# Side-chain substitutions in a minibinder against a SnoaL-like protein

The target was a SnoaL-like domain-containing protein from leotiomyceta.

Target sequence: MSLPASLPGLTTREAITDCVYRCVNAFDTNDLSLLNTSITEDGVLDLNGKIMRGRSAIQAECFDVVAKLDTTHFVTNVRVNIIDHEAPEPSKAAISATTLAQHYRSGQGTKPDATRYLTGAHYYIDAVRDEKDGLWKAKYWKLKVVWTEGDMGVITGN

Starting binder sequence: GLTRNEVYQRYWELFQRANDGEITEEEFEEYAYELVSEYFGDGADDEEKEALIEELERAAAAII

Folding the sequences together gives this model.
Amino acid sequence: MSLPASLPGLTTREAITDCVYRCVNAFDTNDLSLLNTSITEDGVLDLNGKIMRGRSAIQAECFDVVAKLDTTHFVTNVRVNIIDHEAPEPSKAAISATTLAQHYRSGQGTKPDATRYLTGAHYYIDAVRDEKDGLWKAKYWKLKVVWTEGDMGVITGN
Amino acid sequence: GLTRNEVYQRYWELFQRANDGEITEEEFEEYAYELVSEYFGDGADDEEKEALIEELERAAAAII
């Protein structure tokens, strides 16, 4: 069962923040439909300077690799800067956050002594409100890795 | 010699330096090739080294 893309009763700041949560929950639950609600069609994912432009590239180069793994992404220290905060219906925001992500090979996450890969990173996101569905989506999502721990073979499949 | 995880850590350090503008993309590529050459030692050909570089690049593109 997939998670709902739209949640009723959110404040503006909660709705903007939900952009980030939809994206990381999509990865953790392998839900491409939910991912596509969190990133604009022409959105850019900038992972440590590796640029993926558009949903097709993001899916092929990042989502299909990570979403098959047993993962949890924890996002904290979320700060929302509403760029057009004086507008009656704001449509642009900048988000900064910190993420901690644990990775195990598919099906291995509950096994004792399973090999793991842990990452700590900063997110910097330019978000816009999509008029078609009313959802906030990342137009540009930059991630800068601060530290890693464990075996990157989990990610690479080795 | 270097472990795979040590190669990864040093690759990420180079990658961050390139992203921060401390080194150019050409310097990054040169240093990354030197790093994998150190990992493999005398016995590897260019195809093996390039394969490891591609593996590292896929990992970098997949970290979110």

Each effect reported here rests on a computer's assessment of a predicted interface, so neither structures nor outcomes were measured.

Candidate 1. E57M in the binder's third helix and I64A at its C-terminus were made in the starting design, which could not be placed reliably on the target. The pair was predicted to be deleterious. The placement remained uncertain, leaving no contacts to explain the result.

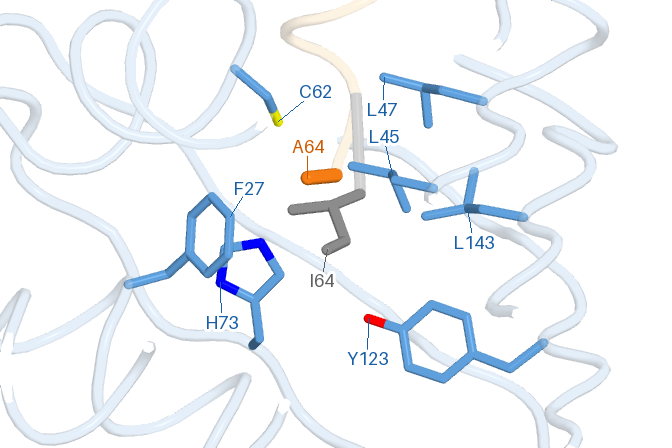
I64A near target Phe27, Leu45 and Leu47, with the old side chain gray, the new one orange and target residues blue. In every panel, a dashed line is a polar contact in that particular model; only those that persist from model to model count as bonds in the text.

Candidate 2. F15Y added a hydroxyl to a first-helix ring whose partners in the starting design were unknown. This was predicted to be beneficial, and the candidate became the current lead. The binder now had a defined position, with Tyr15 grazing target Lys50. A hydroxyl may suit that polar neighborhood, although so light a contact hardly explains the gain.

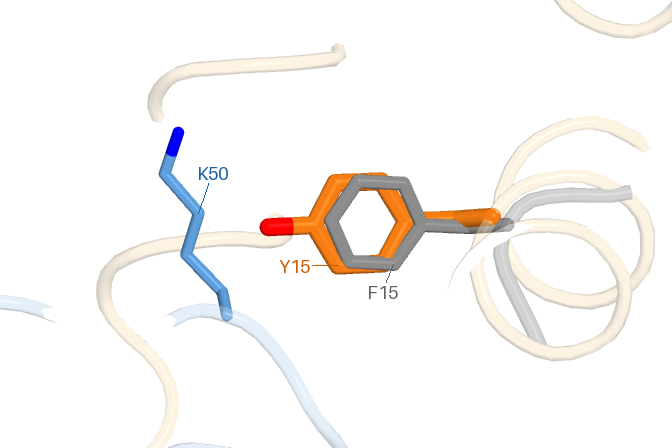
F15Y beside target Lys50, with the old binder laid onto the new pose.

Candidate 3. Y8L replaced a first-helix ring lying against target Met152 and Gly153, while E55W replaced a third-helix glutamate that touched target Thr156 and hydrogen-bonded to Asn158. The prediction was deleterious. The binder lost its defined position, perhaps because both of these holds on the target's C-terminal stretch changed at once.

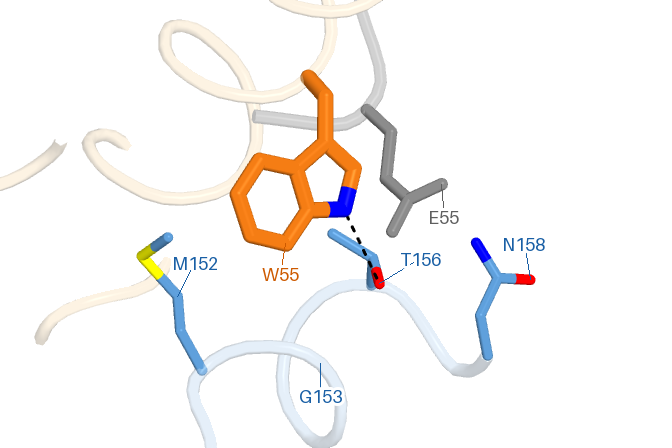
E55W with target Met152, Gly153, Thr156 and Asn158.

Candidate 4. E55S, E57R and I63L were combined. Glu55 had bonded to target Asn158, Glu57 had brushed Lys50, and Ile63, in the binder's tail, had rested on Tyr117 and Met152. Together they were predicted to be deleterious, and the placement again became unreliable. Arginine could be repelled by Lys50, but the three effects could not be separated.

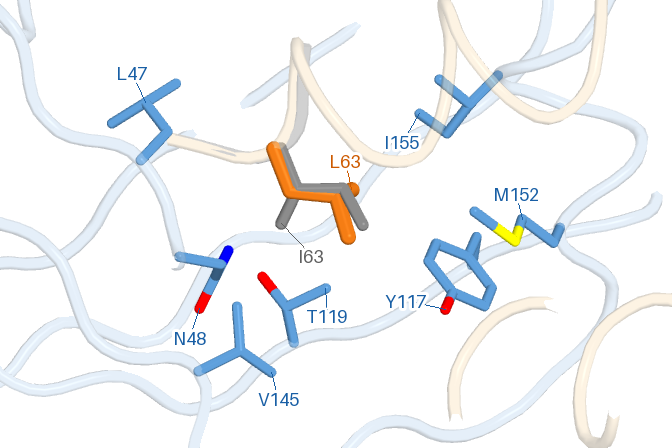
I63L among target Tyr117, Thr119, Val145, Met152 and Ile155.

Candidate 5. Y8D, A60I and I64F came next. Tyr8 had lain against target Met152 and Gly153, Ala60 had skimmed Met152, and Ile64 had occupied a largely hydrophobic pocket formed by target Phe27, Leu45, Leu47, Cys62, His73 and Leu143. The set was predicted to be beneficial and was carried forward. Asp8 hydrogen-bonded to target Thr156 and Asn158, and Ile60 lightly met Leu47 and Lys50. Phe64 kept the pocket contacts, reached Trp141 and added a backbone hydrogen bond to His103 alongside the one to His73. Fuller pocket filling and new polar bonds may both have contributed.

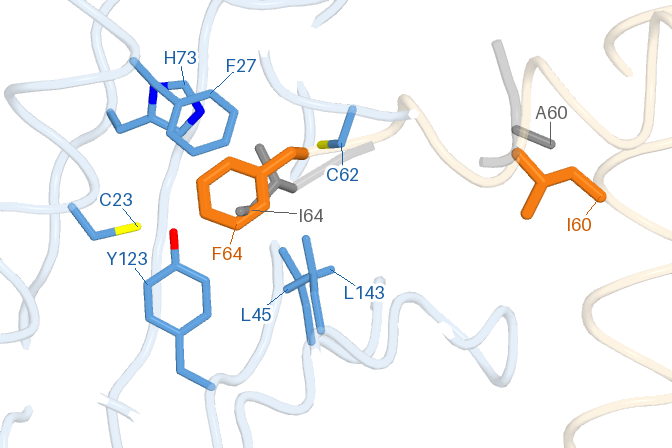
I64F and A60I, with target residues including Phe27, Leu45, His73 and Leu143.

Candidate 6. N5D altered a first-helix asparagine hydrogen-bonded to target Asp151. It came with E57A, at the glutamate near target Lys50, and A61V, at a third-helix alanine against Lys50 and Met52. This combination was predicted to be deleterious. Val61 also reached target Glu61, but Ala57 made no lasting contact and Asp5 put a negative charge beside Asp151. That repulsion was a plausible cost.

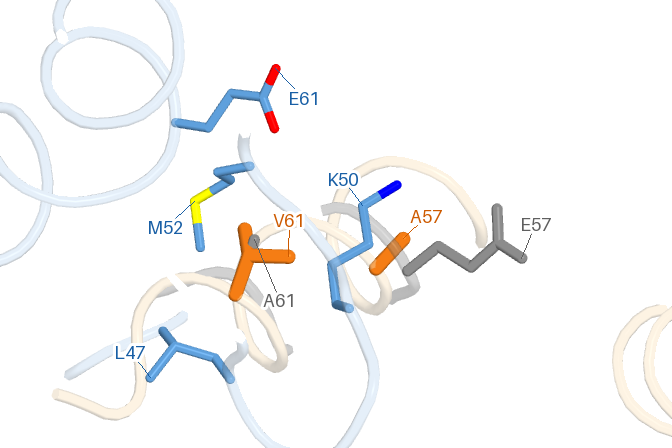
A61V and E57A near target Leu47, Lys50, Met52 and Glu61.

Candidate 7. W12I, A59S and F64N changed the first-helix tryptophan spanning target Asn48, Val145 and Met152, the alanine against Thr156, and the ring in the pocket. A deleterious effect was predicted. Ile12 only grazed target Tyr117 and Thr148, and Ser59 met Met152. Asn64 still bonded to both histidines, but its packing shrank to Val66, suggesting that hydrogen bonds could not replace the lost aromatic surfaces.

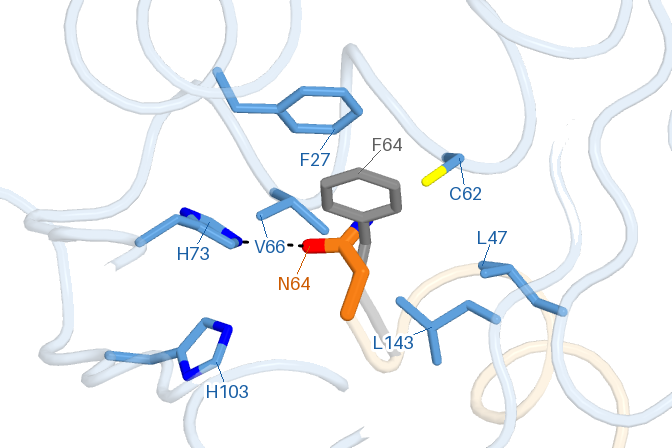
F64N with target Phe27, Leu47, Val66, His73 and His103.

Candidate 8. E55K and A62N modified the third helix, where Glu55 now only brushed target Thr156 and Ala62 sat against Val65. The pair was predicted to be beneficial, giving a new current lead. Lys55 remained peripheral, near target Thr156 and Gly157. Asn62 touched both Val65 and Val66 and hydrogen-bonded to the backbone of Ile155, while binder Asn5 gained a bond to target Asn158. These additions offered a likely explanation, though neither substitution was tested alone.

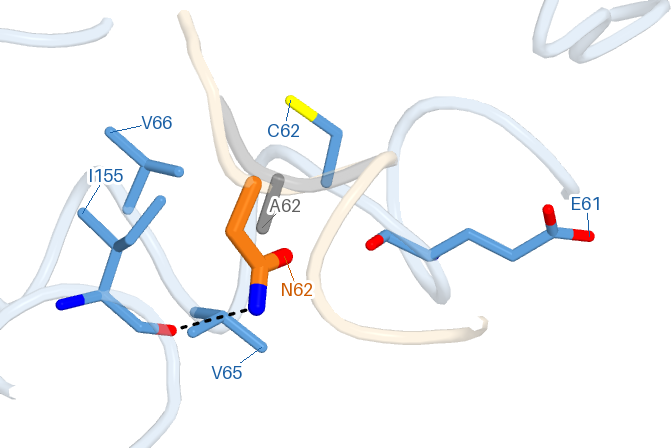
A62N among target Glu61, Cys62, Val65, Val66 and Ile155.

Candidate 9. A61P alone replaced the alanine nestled against target Lys50, Met52 and Glu61. It was predicted to be strongly deleterious. Pro61 kept only Lys50 of those partners and made a backbone hydrogen bond to Asn48. Binder Ile60 shifted toward target Met152 and Thr156, and Asn62 left both valines. In this lead, proline's constrained backbone seemed to rearrange the end of the helix.

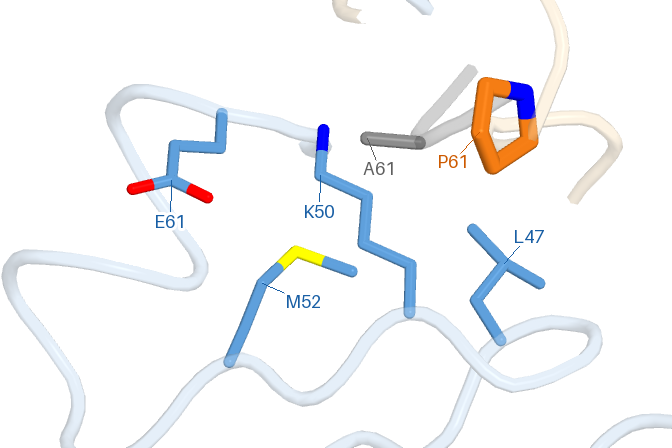
A61P beside target Leu47, Lys50, Met52 and Glu61.

Candidate 10. W12M, A61K and N62I were made together. Trp12 had covered target Asn48, Val145 and Met152, Ala61 had met Lys50, Met52 and Glu61, and Asn62 had linked the two valines with Ile155. The predicted effect was strongly deleterious. Met12 made only faint contacts, Lys61 retained just the like-charged Lys50, and Ile62 touched Val65 and Ile155 without a hydrogen bond. Binder Asn5 also lost both its bonds, so the damage was probably spread over both helices.

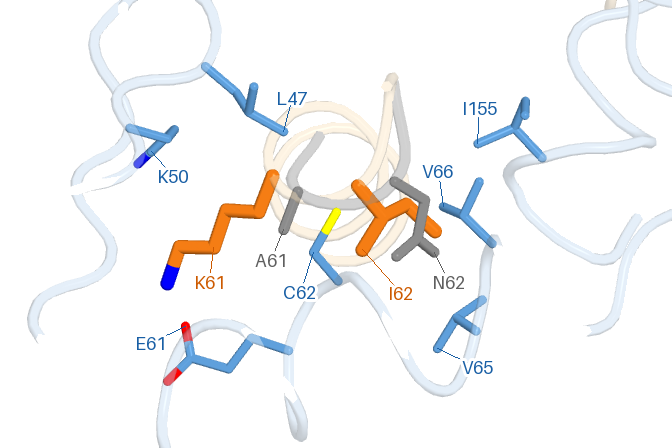
N62I and A61K with target Lys50, Glu61, Val65, Val66 and Ile155.

Candidate 11. Y15L, A61V and F64M replaced the tyrosine now hydrogen-bonded to the backbone of target Asn48 and Lys50, the alanine beside Met52, and the pocket ring. These too were predicted to be strongly deleterious. Leu15, lacking a hydroxyl, merely brushed Asn48, and Val61 lost Met52 and Glu61. Met64 reached Val66 but gave up Leu45, Cys62, Trp141 and the His103 bond. A flexible chain apparently filled the pocket less well than a ring.

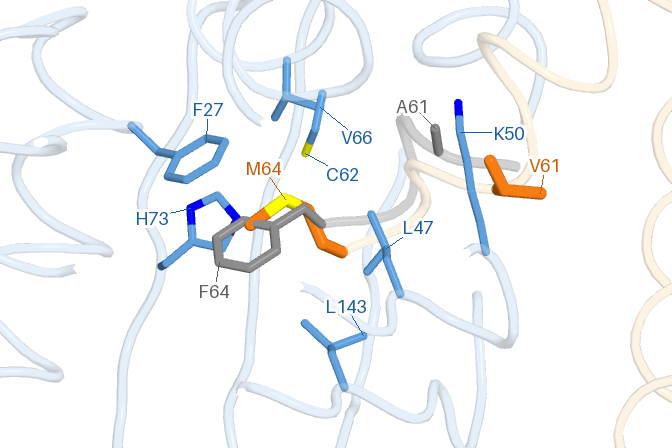
F64M and A61V with target Phe27, Leu47, Lys50, His73 and Leu143.

Candidate 12. Q9F exchanged a first-helix glutamine that lightly touched target Thr148 and Met152. The substitution was predicted to be deleterious. Phe9 only skimmed Met152, so it may have added exposed hydrophobic surface without useful packing in return.

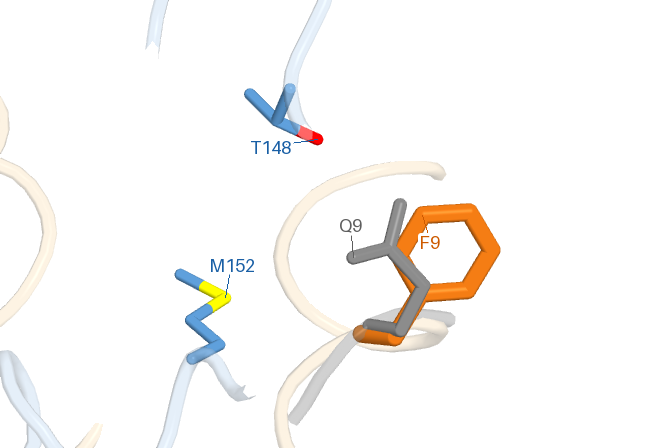
Q9F near target Thr148 and Met152.

Candidate 13. N5L removed the amide bonded to target Asp151 and Asn158, and K55Y replaced the lysine grazing Thr156 and Gly157. The outcome was predicted to be strongly deleterious. Tyr55 lay against Thr156 and Asn158 and bonded to the Thr156 backbone, but Leu5 only brushed Gly150. Binder residues 60 and 61 also lost contacts. Tyrosine's gains seemed insufficient to offset these losses.

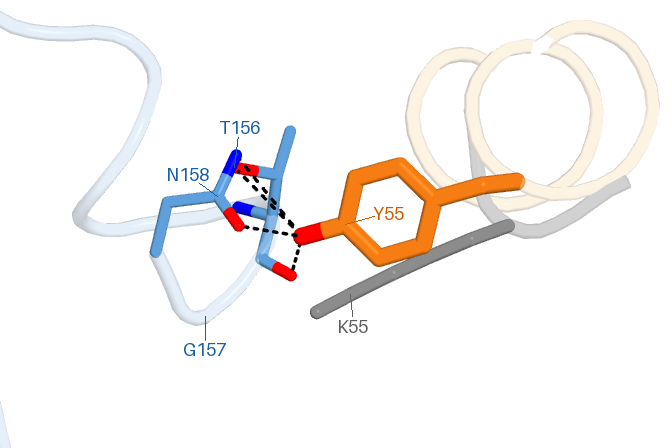
K55Y with target Thr156, Gly157 and Asn158.

Candidate 14. N62G removed the side chain that touched target Val65 and Val66 and bonded to the Ile155 backbone. On its own, it was predicted to be deleterious. Gly62 made only glancing contacts with those residues and target Glu61. Lost packing and glycine's tendency to loosen helices were both possible causes.

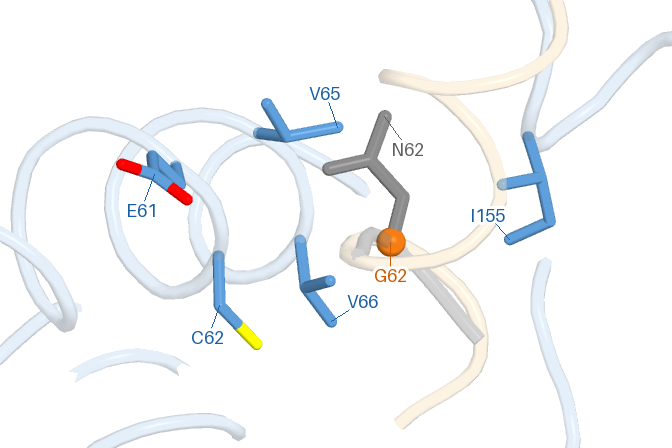
N62G among target Glu61, Cys62, Val65, Val66 and Ile155.

Candidate 15. Q16L changed a first-helix glutamine that skimmed target Val145, and E57D shortened a glutamate now in a salt bridge with Lys50. A beneficial effect was predicted, and both entered the current lead. Leu16 settled against target Asn48, while Asp57 preserved the salt bridge. The added packing may have helped. Binder Asn62 lost its bond to Ile155, which suggested that this bond was dispensable.

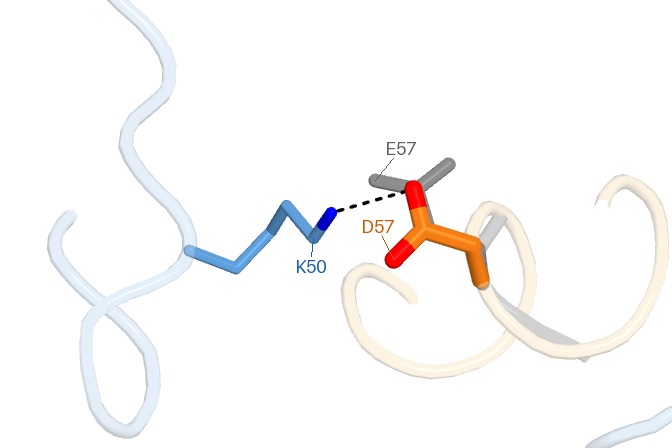
E57D beside target Lys50.

Candidate 16. N5Y, W12S and F64W altered the asparagine bonded to target Asp151 and Asn158, the tryptophan across Asn48, Val145 and Met152, and the pocket phenylalanine. The trio was predicted to be strongly deleterious. Tyr5 touched Asp151 without either hydrogen bond, and Ser12 retained only Met152. Trp64 kept every pocket contact and added Cys23, so the first-helix losses were the likelier cause.

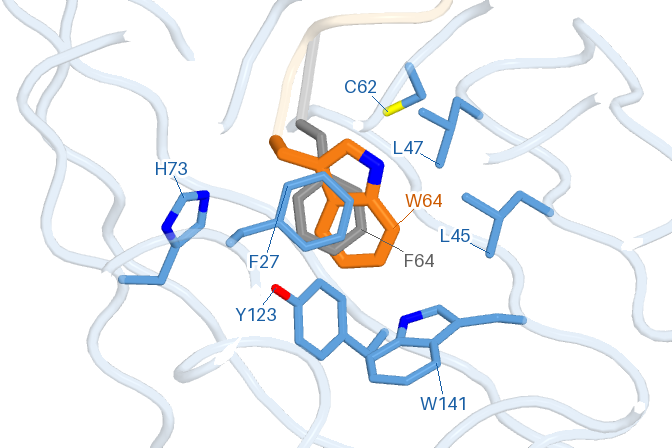
F64W among target Phe27, Leu45, Leu47, His73 and Trp141.

Candidate 17. D8E lengthened the aspartate bonded to target Thr156 and Asn158. I63T made a polar residue of an isoleucine loosely surrounded by target side chains including Leu47, Val145 and Ile155. The prediction was strongly deleterious. Thr63 bonded to target Tyr117 and touched Thr119. Glu8 traded its two bonds for one to the Met152 backbone and approached the like-charged Asp151, while binder Asn5 lost both its bonds. The longer acid may have disrupted this polar network.

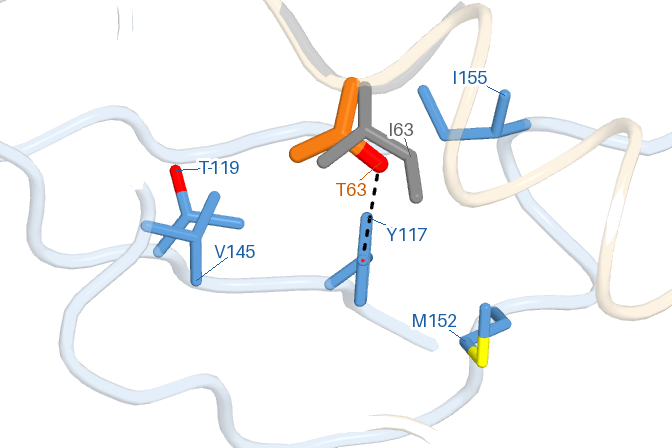
I63T with target Tyr117, Thr119, Val145, Met152 and Ile155.

Candidate 18. A18V changed a first-helix alanine with no lasting target contact, and A61P changed the alanine against target Met52 and Glu61. Together they were predicted to be deleterious. Val18 stayed off the interface, Pro61 met target Lys50, Met52 and Cys62, and binder Asn5 lost its bond to Asp151. The contacts did not clearly identify which substitution was responsible.

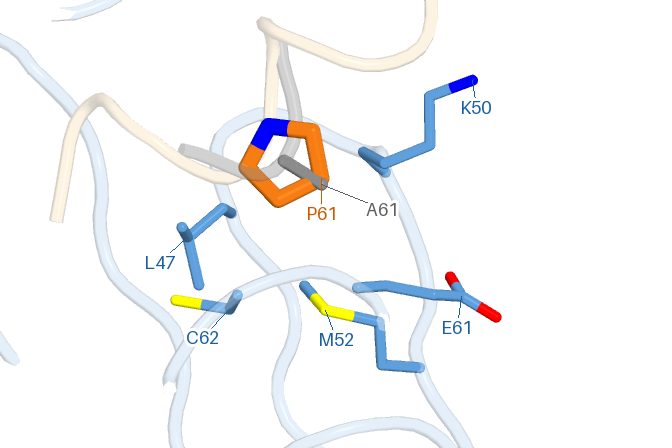
A61P with target Leu47, Lys50, Met52, Glu61 and Cys62.

Candidate 19. L56I, at a third-helix position with no steady target partner, was paired with A61P, again at the alanine against target Met52 and Glu61. The pair was predicted to be neutral and was not adopted. Ile56 stayed off the interface, and Pro61 touched Lys50 and Met52. Binder Asn62 regained its bond to target Ile155, but Phe64 lost Leu47 and Trp141. Gains and losses may have balanced, and proline's cost appeared to depend on the surrounding sequence.

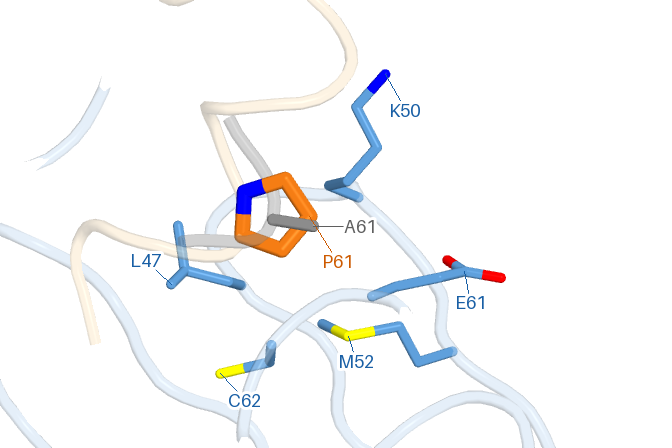
A61P near target Leu47, Lys50, Met52, Glu61 and Cys62.

Candidate 15 was the best design overall, carrying Y8D, F15Y, Q16L, E55K, E57D, A60I, A62N and I64F. It was predicted to be far better than the start, with a confidently modelled interface.

Final binder sequence: GLTRNEVDQRYWELYLRANDGEITEEEFEEYAYELVSEYFGDGADDEEKEALIEKLDRAIANIF

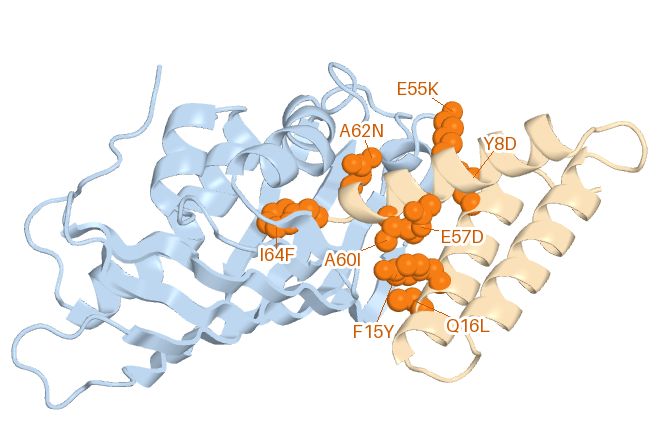
The final complex, with the target pale blue, the binder pale orange and side chains that differ from the start as orange spheres.

The predictions favored a large hydrophobic residue at binder position 64, with phenylalanine filling the target pocket around Phe27, Leu45, Leu47, Trp141 and Leu143 while its backbone bonded to His73 and His103. On the first helix, they favored short polar side chains, Asn5 and Asp8, facing target Asp151, Thr156 and Asn158. Trp12 supplied a broad surface across target Asn48, Val145 and Met152, while Tyr15 and Leu16 engaged the loop around Asn48. On the third helix, the favored pattern was an acid at 57 and isoleucine at 60 against target Lys50, a small alanine at 61, and asparagine at 62 against Val65.

The predictions disfavored phenylalanine at binder position 9, glycine at 62 and, depending on context, proline at 61. Candidates also fared worse when they brought an acid close to target Asp151, replaced Asn5 or shrank Trp12 or Phe64, although those changes were only seen in combination with others.